Mutating a nanobody against a bacterial NTF2 family protein

The target is a nuclear transport factor 2 family protein from Burkholderia cenocepacia: MDVGVMDKIEIHELCARSYLSVDHGDAWGFARKFTEDGVFIFQQKEYAGPEEICKFLEKYVVYERGYDDRHLITNHIVEPHLVGARSRFHVAKVNSSGDYTNIMVASAECLIRKNHDGWYFVRFKLI

The starting nanobody, numbered sequentially along its chain, is: EVQLVESGGGLVQAGGSLRLSCAASGSRSGGYYMRWYRQAPGKQRELVASILGGSFTVYVDSVKGRFTISRDNAENTLYLQMNSLKPEDTAVYYCWDRAGREGDYGYWGQGTQVTVSS

Predicted complex (target, then binder):
Amino acid sequence: MDVGVMDKIEIHELCARSYLSVDHGDAWGFARKFTEDGVFIFQQKEYAGPEEICKFLEKYVVYERGYDDRHLITNHIVEPHLVGARSRFHVAKVNSSGDYTNIMVASAECLIRKNHDGWYFVRFKLI
Amino acid sequence: EVQLVESGGGLVQAGGSLRLSCAASGSRSGGYYMRWYRQAPGKQRELVASILGGSFTVYVDSVKGRFTISRDNAENTLYLQMNSLKPEDTAVYYCWDRAGREGDYGYWGQGTQVTVSS
């Protein structure tokens, strides 16, 4: 199906708001953007559904890593896909706690479905 | 908007127990995702425990087995049962509710003082 200009803007916003939530310690803000059967994949491990995704992020981001990281999305391409849309981008993680020499870059690939109230992740993989 | 009011703090001897309460009022959108934080004198505010939905909880290692976070959905009240208290648990304890829309970064209570004497 067609993915219009407004759809691309909304999907860019979805991805940006997802990482802003993580950066501010709002694990549910990220996790609730997934469908009930949506999957987040990180370091070859899968987390299925919003509650499991939130549980992982609460421990990994909120408890263990704190709030010093910032995620920057770049090279973001949105294209049509059978489920709705496919989003690909690079994300750079920069630590802001006084020593920012630790810059890590990952590739993201997302499958995203549009419901009546917005776009939701069906699959979110970090490579 | 949400208002959070903590209560139940006080002075207790080491080894004792306290139960903190956090009553949420205002908008009905709160309560699904809540946390307890604490701040000891001269230290940064730190997470103590989180609760998401009905049964998912997270605790920092220093309180595991001693503290229990729970929520009464009917009364819209968050609890922290604190057992086997230690002097290092002395702090102001804050309730946090994610409530509201994305980007609000949650709402804070005013805090309740817990003092554990040896």

Every structure and binding outcome here is computed rather than measured.

The first candidate carries R35F, in the nanobody's CDR1, and its predicted affinity decreases sharply. In the parent, the best design so far, Arg35 forms a salt bridge with target Glu58 and a hydrogen bond to the backbone of target Gly25. Phenylalanine can do neither, which probably explains why the model finds no reliable binding arrangement.

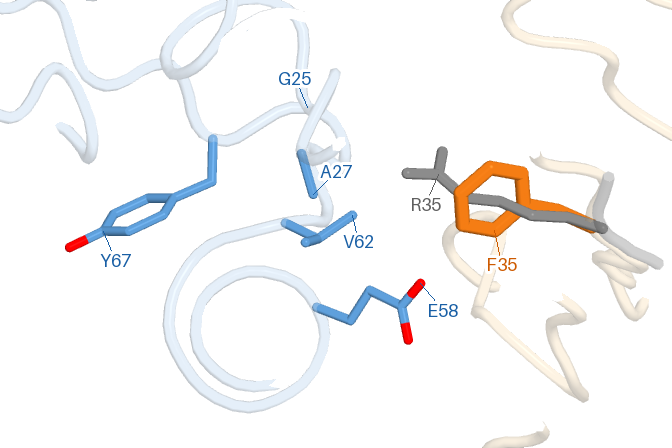
R35F near target Gly25, Ala27, Glu58 and Val62, with the old side chain gray, the new one orange and target residues blue. These views use one predicted model apiece and draw its polar contacts as dashes; the text counts only contacts that most of the models share.

With S50R, in CDR2, the modelled interaction gets much weaker. The parent's Ser50 lies against target Glu58 and hydrogen-bonds to it, whereas the mutant cannot be placed with confidence. Arginine might seem a natural partner for glutamate, but it is probably too long for a space that serine fits.

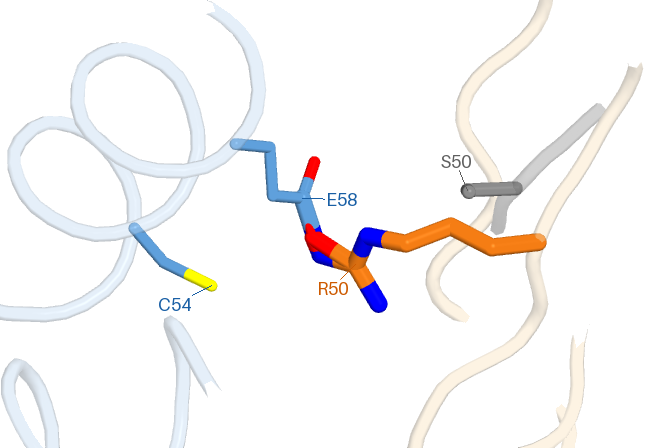
S50R beside target Cys54 and Glu58.

S29F, in CDR1, leaves predicted affinity essentially unchanged. Neither serine nor phenylalanine makes lasting contact with the target here, so the added hydrophobic surface has no evident partner. Framework Leu47 picks up a contact with target Val62, to no clear benefit, and the parent is retained.

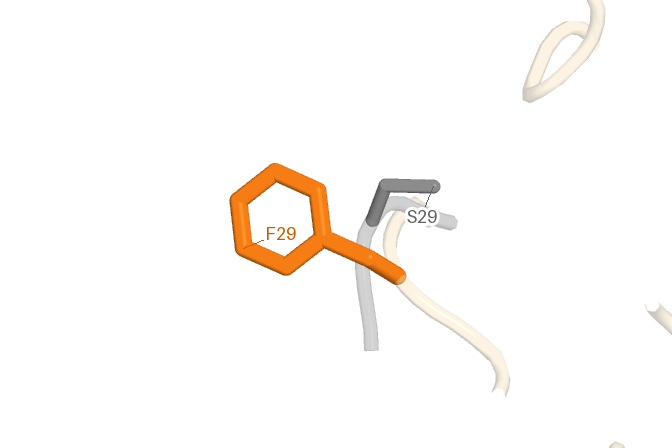
S29F, with the parent laid onto the new pose and no target residue near enough to draw.

For Y105N, in CDR3, predicted affinity is far lower. Tyr105 rests against target His24 in the parent, and the asparagine version has no well-defined docking. The small amide may be a poor substitute for the broad ring, either against the histidine or in supporting the loop.

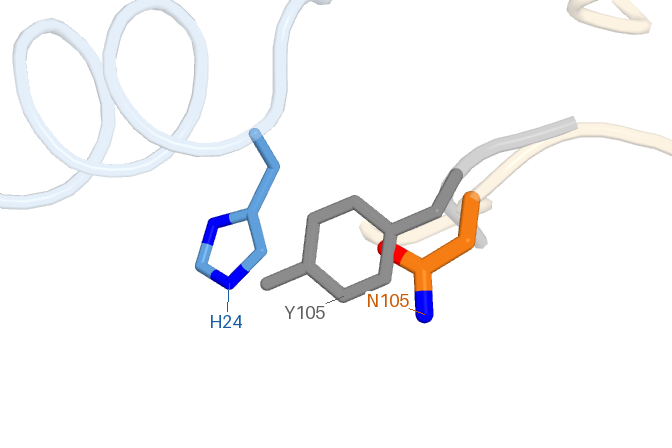
Y105N near target His24, with the candidate laid onto the parent's pose.

S50G returns to CDR2, and predicted affinity decreases steeply. Glycine lacks the hydroxyl that bonds to target Glu58, and the complex becomes uncertain. Taken with the arginine result, this suggests that position 50 needs a side chain that is both small and able to donate a hydrogen bond.

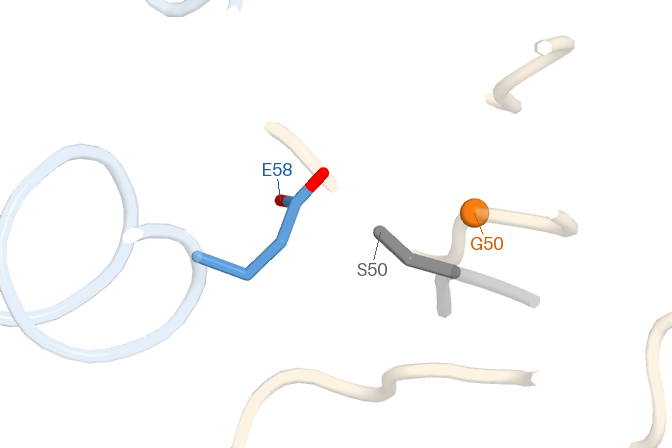
S50G beside target Glu58.

The CDR3 mutation E102Y makes the modelled interaction weaker, though less drastically than the earlier losses. Glu102 lies against target Arg17 and forms a salt bridge with target Lys33. Tyrosine gives no dependable pose, perhaps because a bulky neutral ring suits these basic neighbours less well than a carboxylate does.

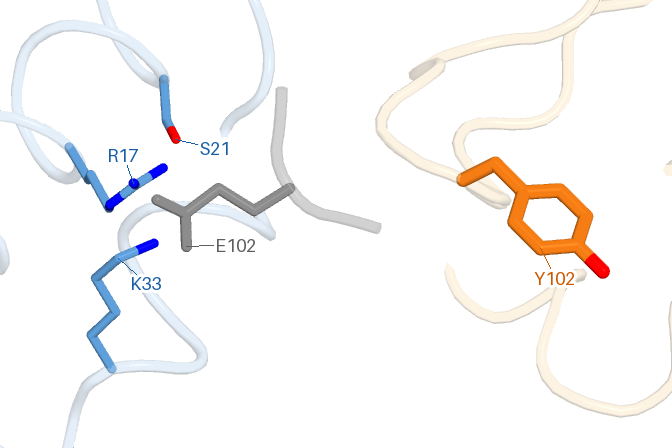
E102Y near target Arg17, Ser21 and Lys33, with the candidate laid onto the parent's pose.

The next candidate combines Y32R+Y33L in CDR1, and its predicted affinity is much lower. Both parental tyrosines lean on target Trp28. Tyr32 also hydrogen-bonds to target Glu51, while Tyr33 touches and hydrogen-bonds to target Glu58. With both rings gone, the model cannot settle on a complex, and this pair alone does not reveal which mutation matters more.

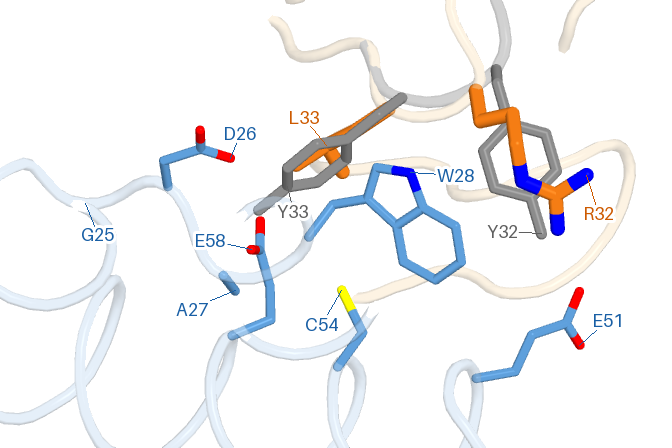
Y32R+Y33L near target Trp28, Glu51, Cys54 and Glu58, with the candidate laid onto the parent's pose.

With Y32W, predicted affinity increases. Trp32 keeps the contact with target Trp28 but gives up the hydrogen bond to target Glu51, suggesting that aromatic surface matters more here than that bond. Other nanobody residues adjust: Tyr33 reaches target Cys54, Leu52 trades target Trp28 for Glu58, Val58 trades target Glu58 for Tyr63, and Val60 leaves that tyrosine. The gain may come from the larger ring or from this repacking. The candidate becomes the parent.

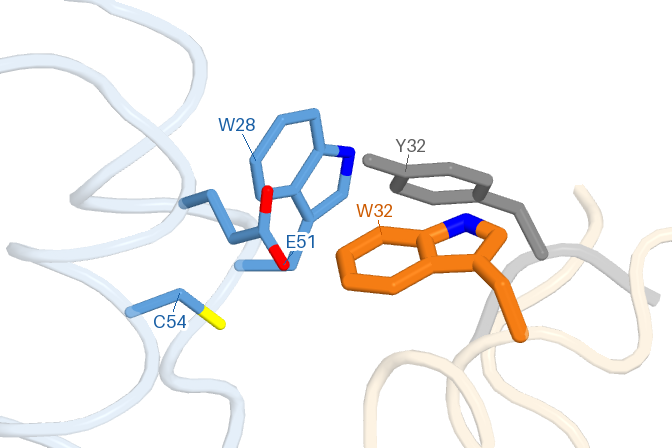
Y32W beside target Trp28, Glu51 and Cys54.

Y33K, made on this new parent, leaves the modelled interaction far weaker. Tyr33 had spread across target Trp28, Cys54 and Glu58 while hydrogen-bonding to the glutamate. Lysine could in principle pair with that acid, but no convincing complex emerges. Its thin, flexible chain probably cannot replace the ring's packing.

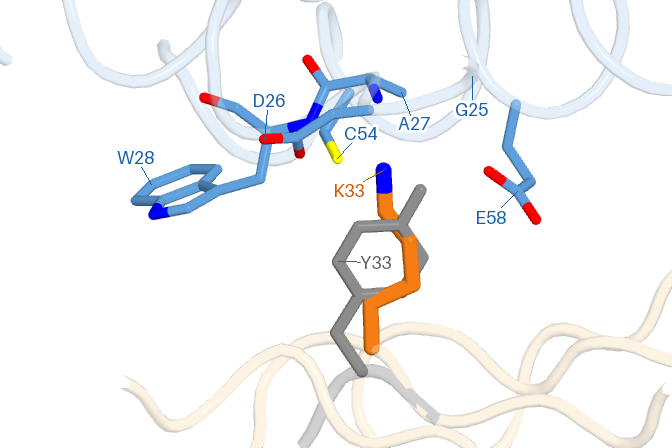
Y33K near target Trp28, Cys54 and Glu58, with the candidate laid onto the parent's pose.

Predicted affinity for L52K, in CDR2, is also much lower. Leu52 nestles against Cys54, Lys55 and Glu58 on a target helix, while the lysine mutant has no trustworthy placement. A likely reason is that a charge now occupies a site suited to nonpolar packing, with target Lys55 close enough to repel it.

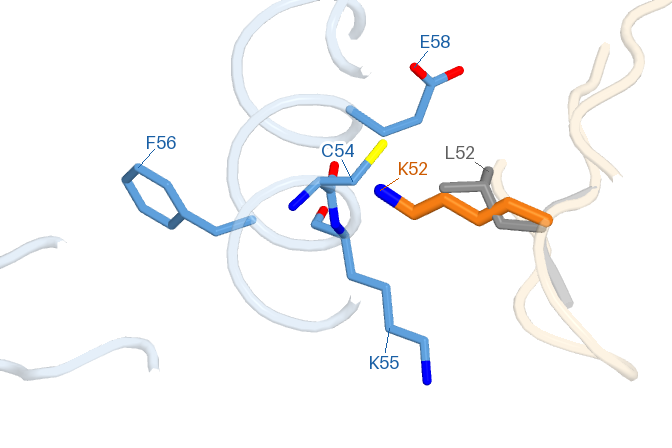
L52K near target Cys54, Lys55 and Glu58, with the candidate laid onto the parent's pose.

When Y33L is made alone, predicted affinity decreases greatly and the docking is again unresolved. Leucine is hydrophobic, but it offers neither a flat face for target Trp28 nor a hydroxyl for target Glu58. This mutation could therefore account for the earlier Y32R+Y33L result, although Y32R remains untested by itself.

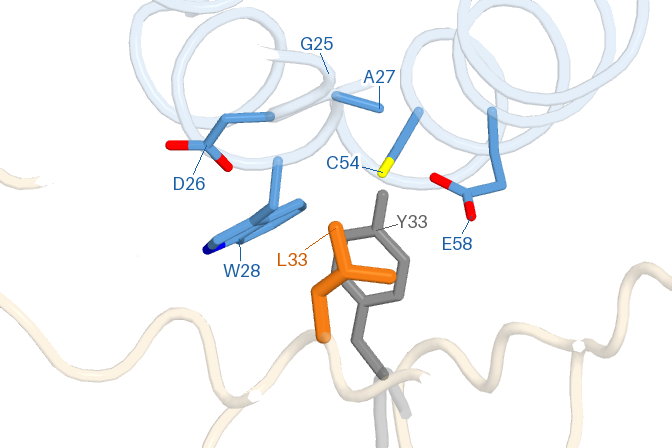
Y33L near target Trp28, Cys54 and Glu58.

G100N changes CDR3, and the modelled interaction gets stronger. Neither glycine nor asparagine touches the target consistently, so direct contacts do not explain the result. Nearby, a backbone hydrogen bond appears between nanobody Arg101 and target Trp28, while Glu102 loses its salt bridge to target Lys33. Replacing a flexible glycine may favor a different loop shape. This candidate, carrying Y32W+G100N, is now the parent.

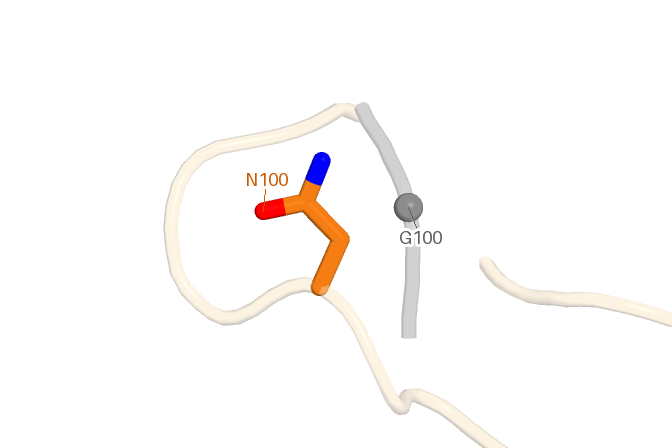
G100N, with no target residue close enough to draw.

Y33L is tried on this parent too, and predicted affinity is far lower. Tyr33 still engages target Trp28, Cys54 and Glu58 in the parent, and leucine still yields no secure pose. The change in CDR3 apparently does not relieve the dependence on this tyrosine.

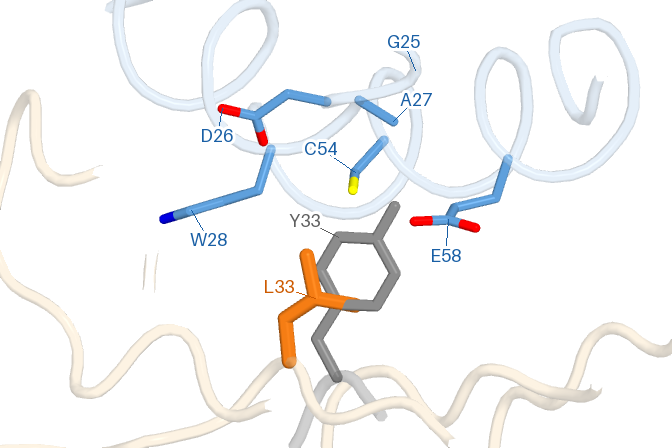
Y33L in the Asn100 background, near target Trp28, Cys54 and Glu58.

R35S+D104E alters CDR1 and CDR3 together, and the modelled interaction gets much weaker, with no clear binding geometry. Serine cannot reproduce the salt bridge from Arg35 to target Glu58 and is probably too short to reach target Gly25. Asp104 pairs with target Arg32 in the parent, and glutamate keeps that charge on a longer arm. The R35F result makes the lost arginine the likelier cause, but the two effects are not separated.

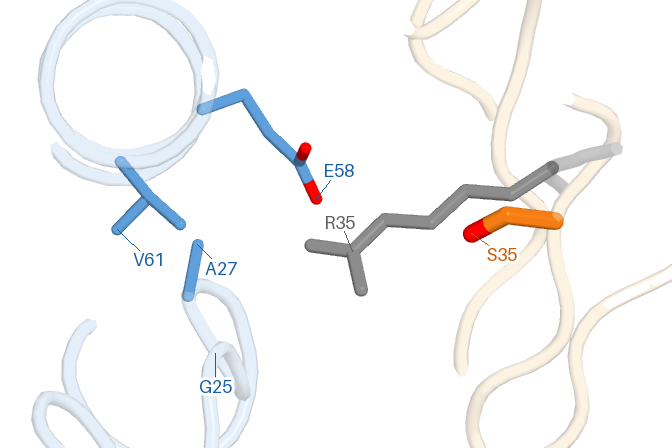
R35S near target Gly25, Ala27, Glu58 and Val61.

For F56L+R98G, in CDR2 and CDR3, predicted affinity decreases by a wide margin, and the nanobody's position becomes doubtful. Phe56 had lain against target Lys55 and Lys59. Arg98 had contacted target Trp28 and Asp26, forming a salt bridge with the latter while sitting near the like charge of target Arg32. Both mutations remove packing surface, and glycine may also loosen the loop, so either could be responsible.

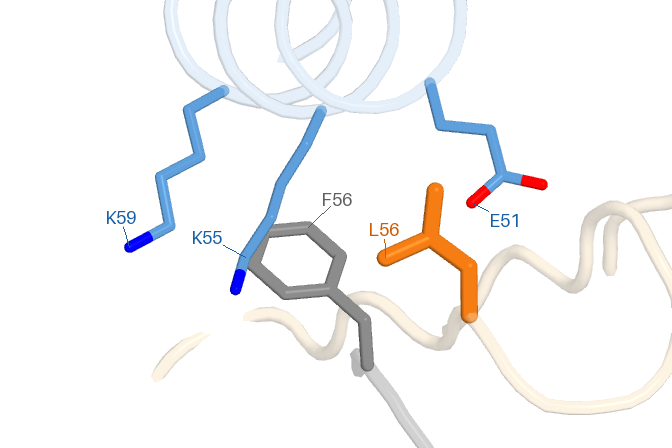
F56L near target Glu51, Lys55 and Lys59.

With V58L+R98I, also in CDR2 and CDR3, predicted affinity is higher. Leu58 keeps valine's contacts with target Lys59 and Tyr63 and exchanges target Val62 for Glu58. Ile98 stays against target Trp28, losing the salt bridge to target Asp26 but also the unfavorable approach to target Arg32. Nanobody Arg101 now touches Asp26, though its backbone bond with Trp28 disappears. Trp32 extends to target Glu51 and Cys54, and Phe56 releases target Lys59. Better nonpolar packing may underlie the gain, but neither mutation can be credited alone. Both are kept.

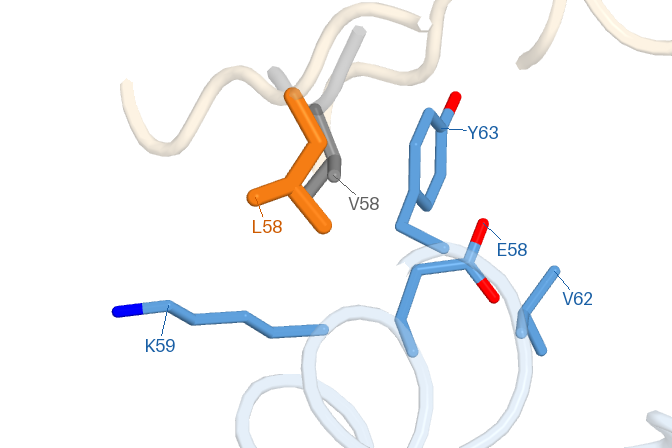
V58L beside target Glu58, Lys59, Val62 and Tyr63.

The best design overall carries Y32W+V58L+R98I+G100N. Its interface is modelled with confidence, and its predicted affinity is far higher than that of the starting nanobody: EVQLVESGGGLVQAGGSLRLSCAASGSRSGGWYMRWYRQAPGKQRELVASILGGSFTLYVDSVKGRFTISRDNAENTLYLQMNSLKPEDTAVYYCWDIANREGDYGYWGQGTQVTVSS

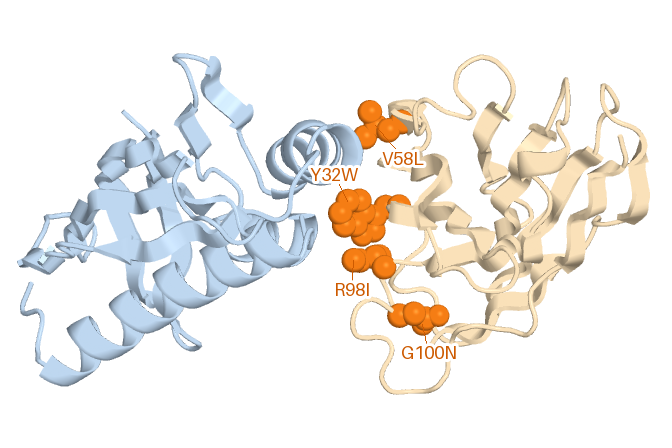
The whole final complex, with the target pale blue, the nanobody pale orange and side chains that differ from the start shown as orange spheres.

The predictions favor a binder that covers target Trp28 and supplies well-fitted polar partners for target Glu58. Around Trp28, that means a large aromatic at nanobody position 32, tyrosine at 33 and a side chain able to pack at 98, where isoleucine serves without a charge. Glu58 takes hydrogen bonds from Tyr33 and the compact Ser50, along with a salt bridge from Arg35. Every replacement tried at these three positions greatly lowers predicted affinity.

Along the target's surface from Cys54 to Tyr63, the models favor hydrophobic side chains: Leu52, Phe56 and Leu58, with framework Leu47 and Val60 against Tyr63, which also hydrogen-bonds with Ser50. In CDR3, asparagine is preferred to glycine at 100, and Arg101 ends up forming the salt bridge to target Asp26, although it lies near target Arg32. Glu102 and Tyr105 make no steady contacts in the final model, but the earlier results counsel against changing them casually.

The changes to avoid, according to these predictions, are stripping away the partners of Glu58, crowding position 50, and putting lysine at 33 or 52 merely because an acid is nearby. Added bulk at position 29, out of reach of the target, brings no predicted benefit.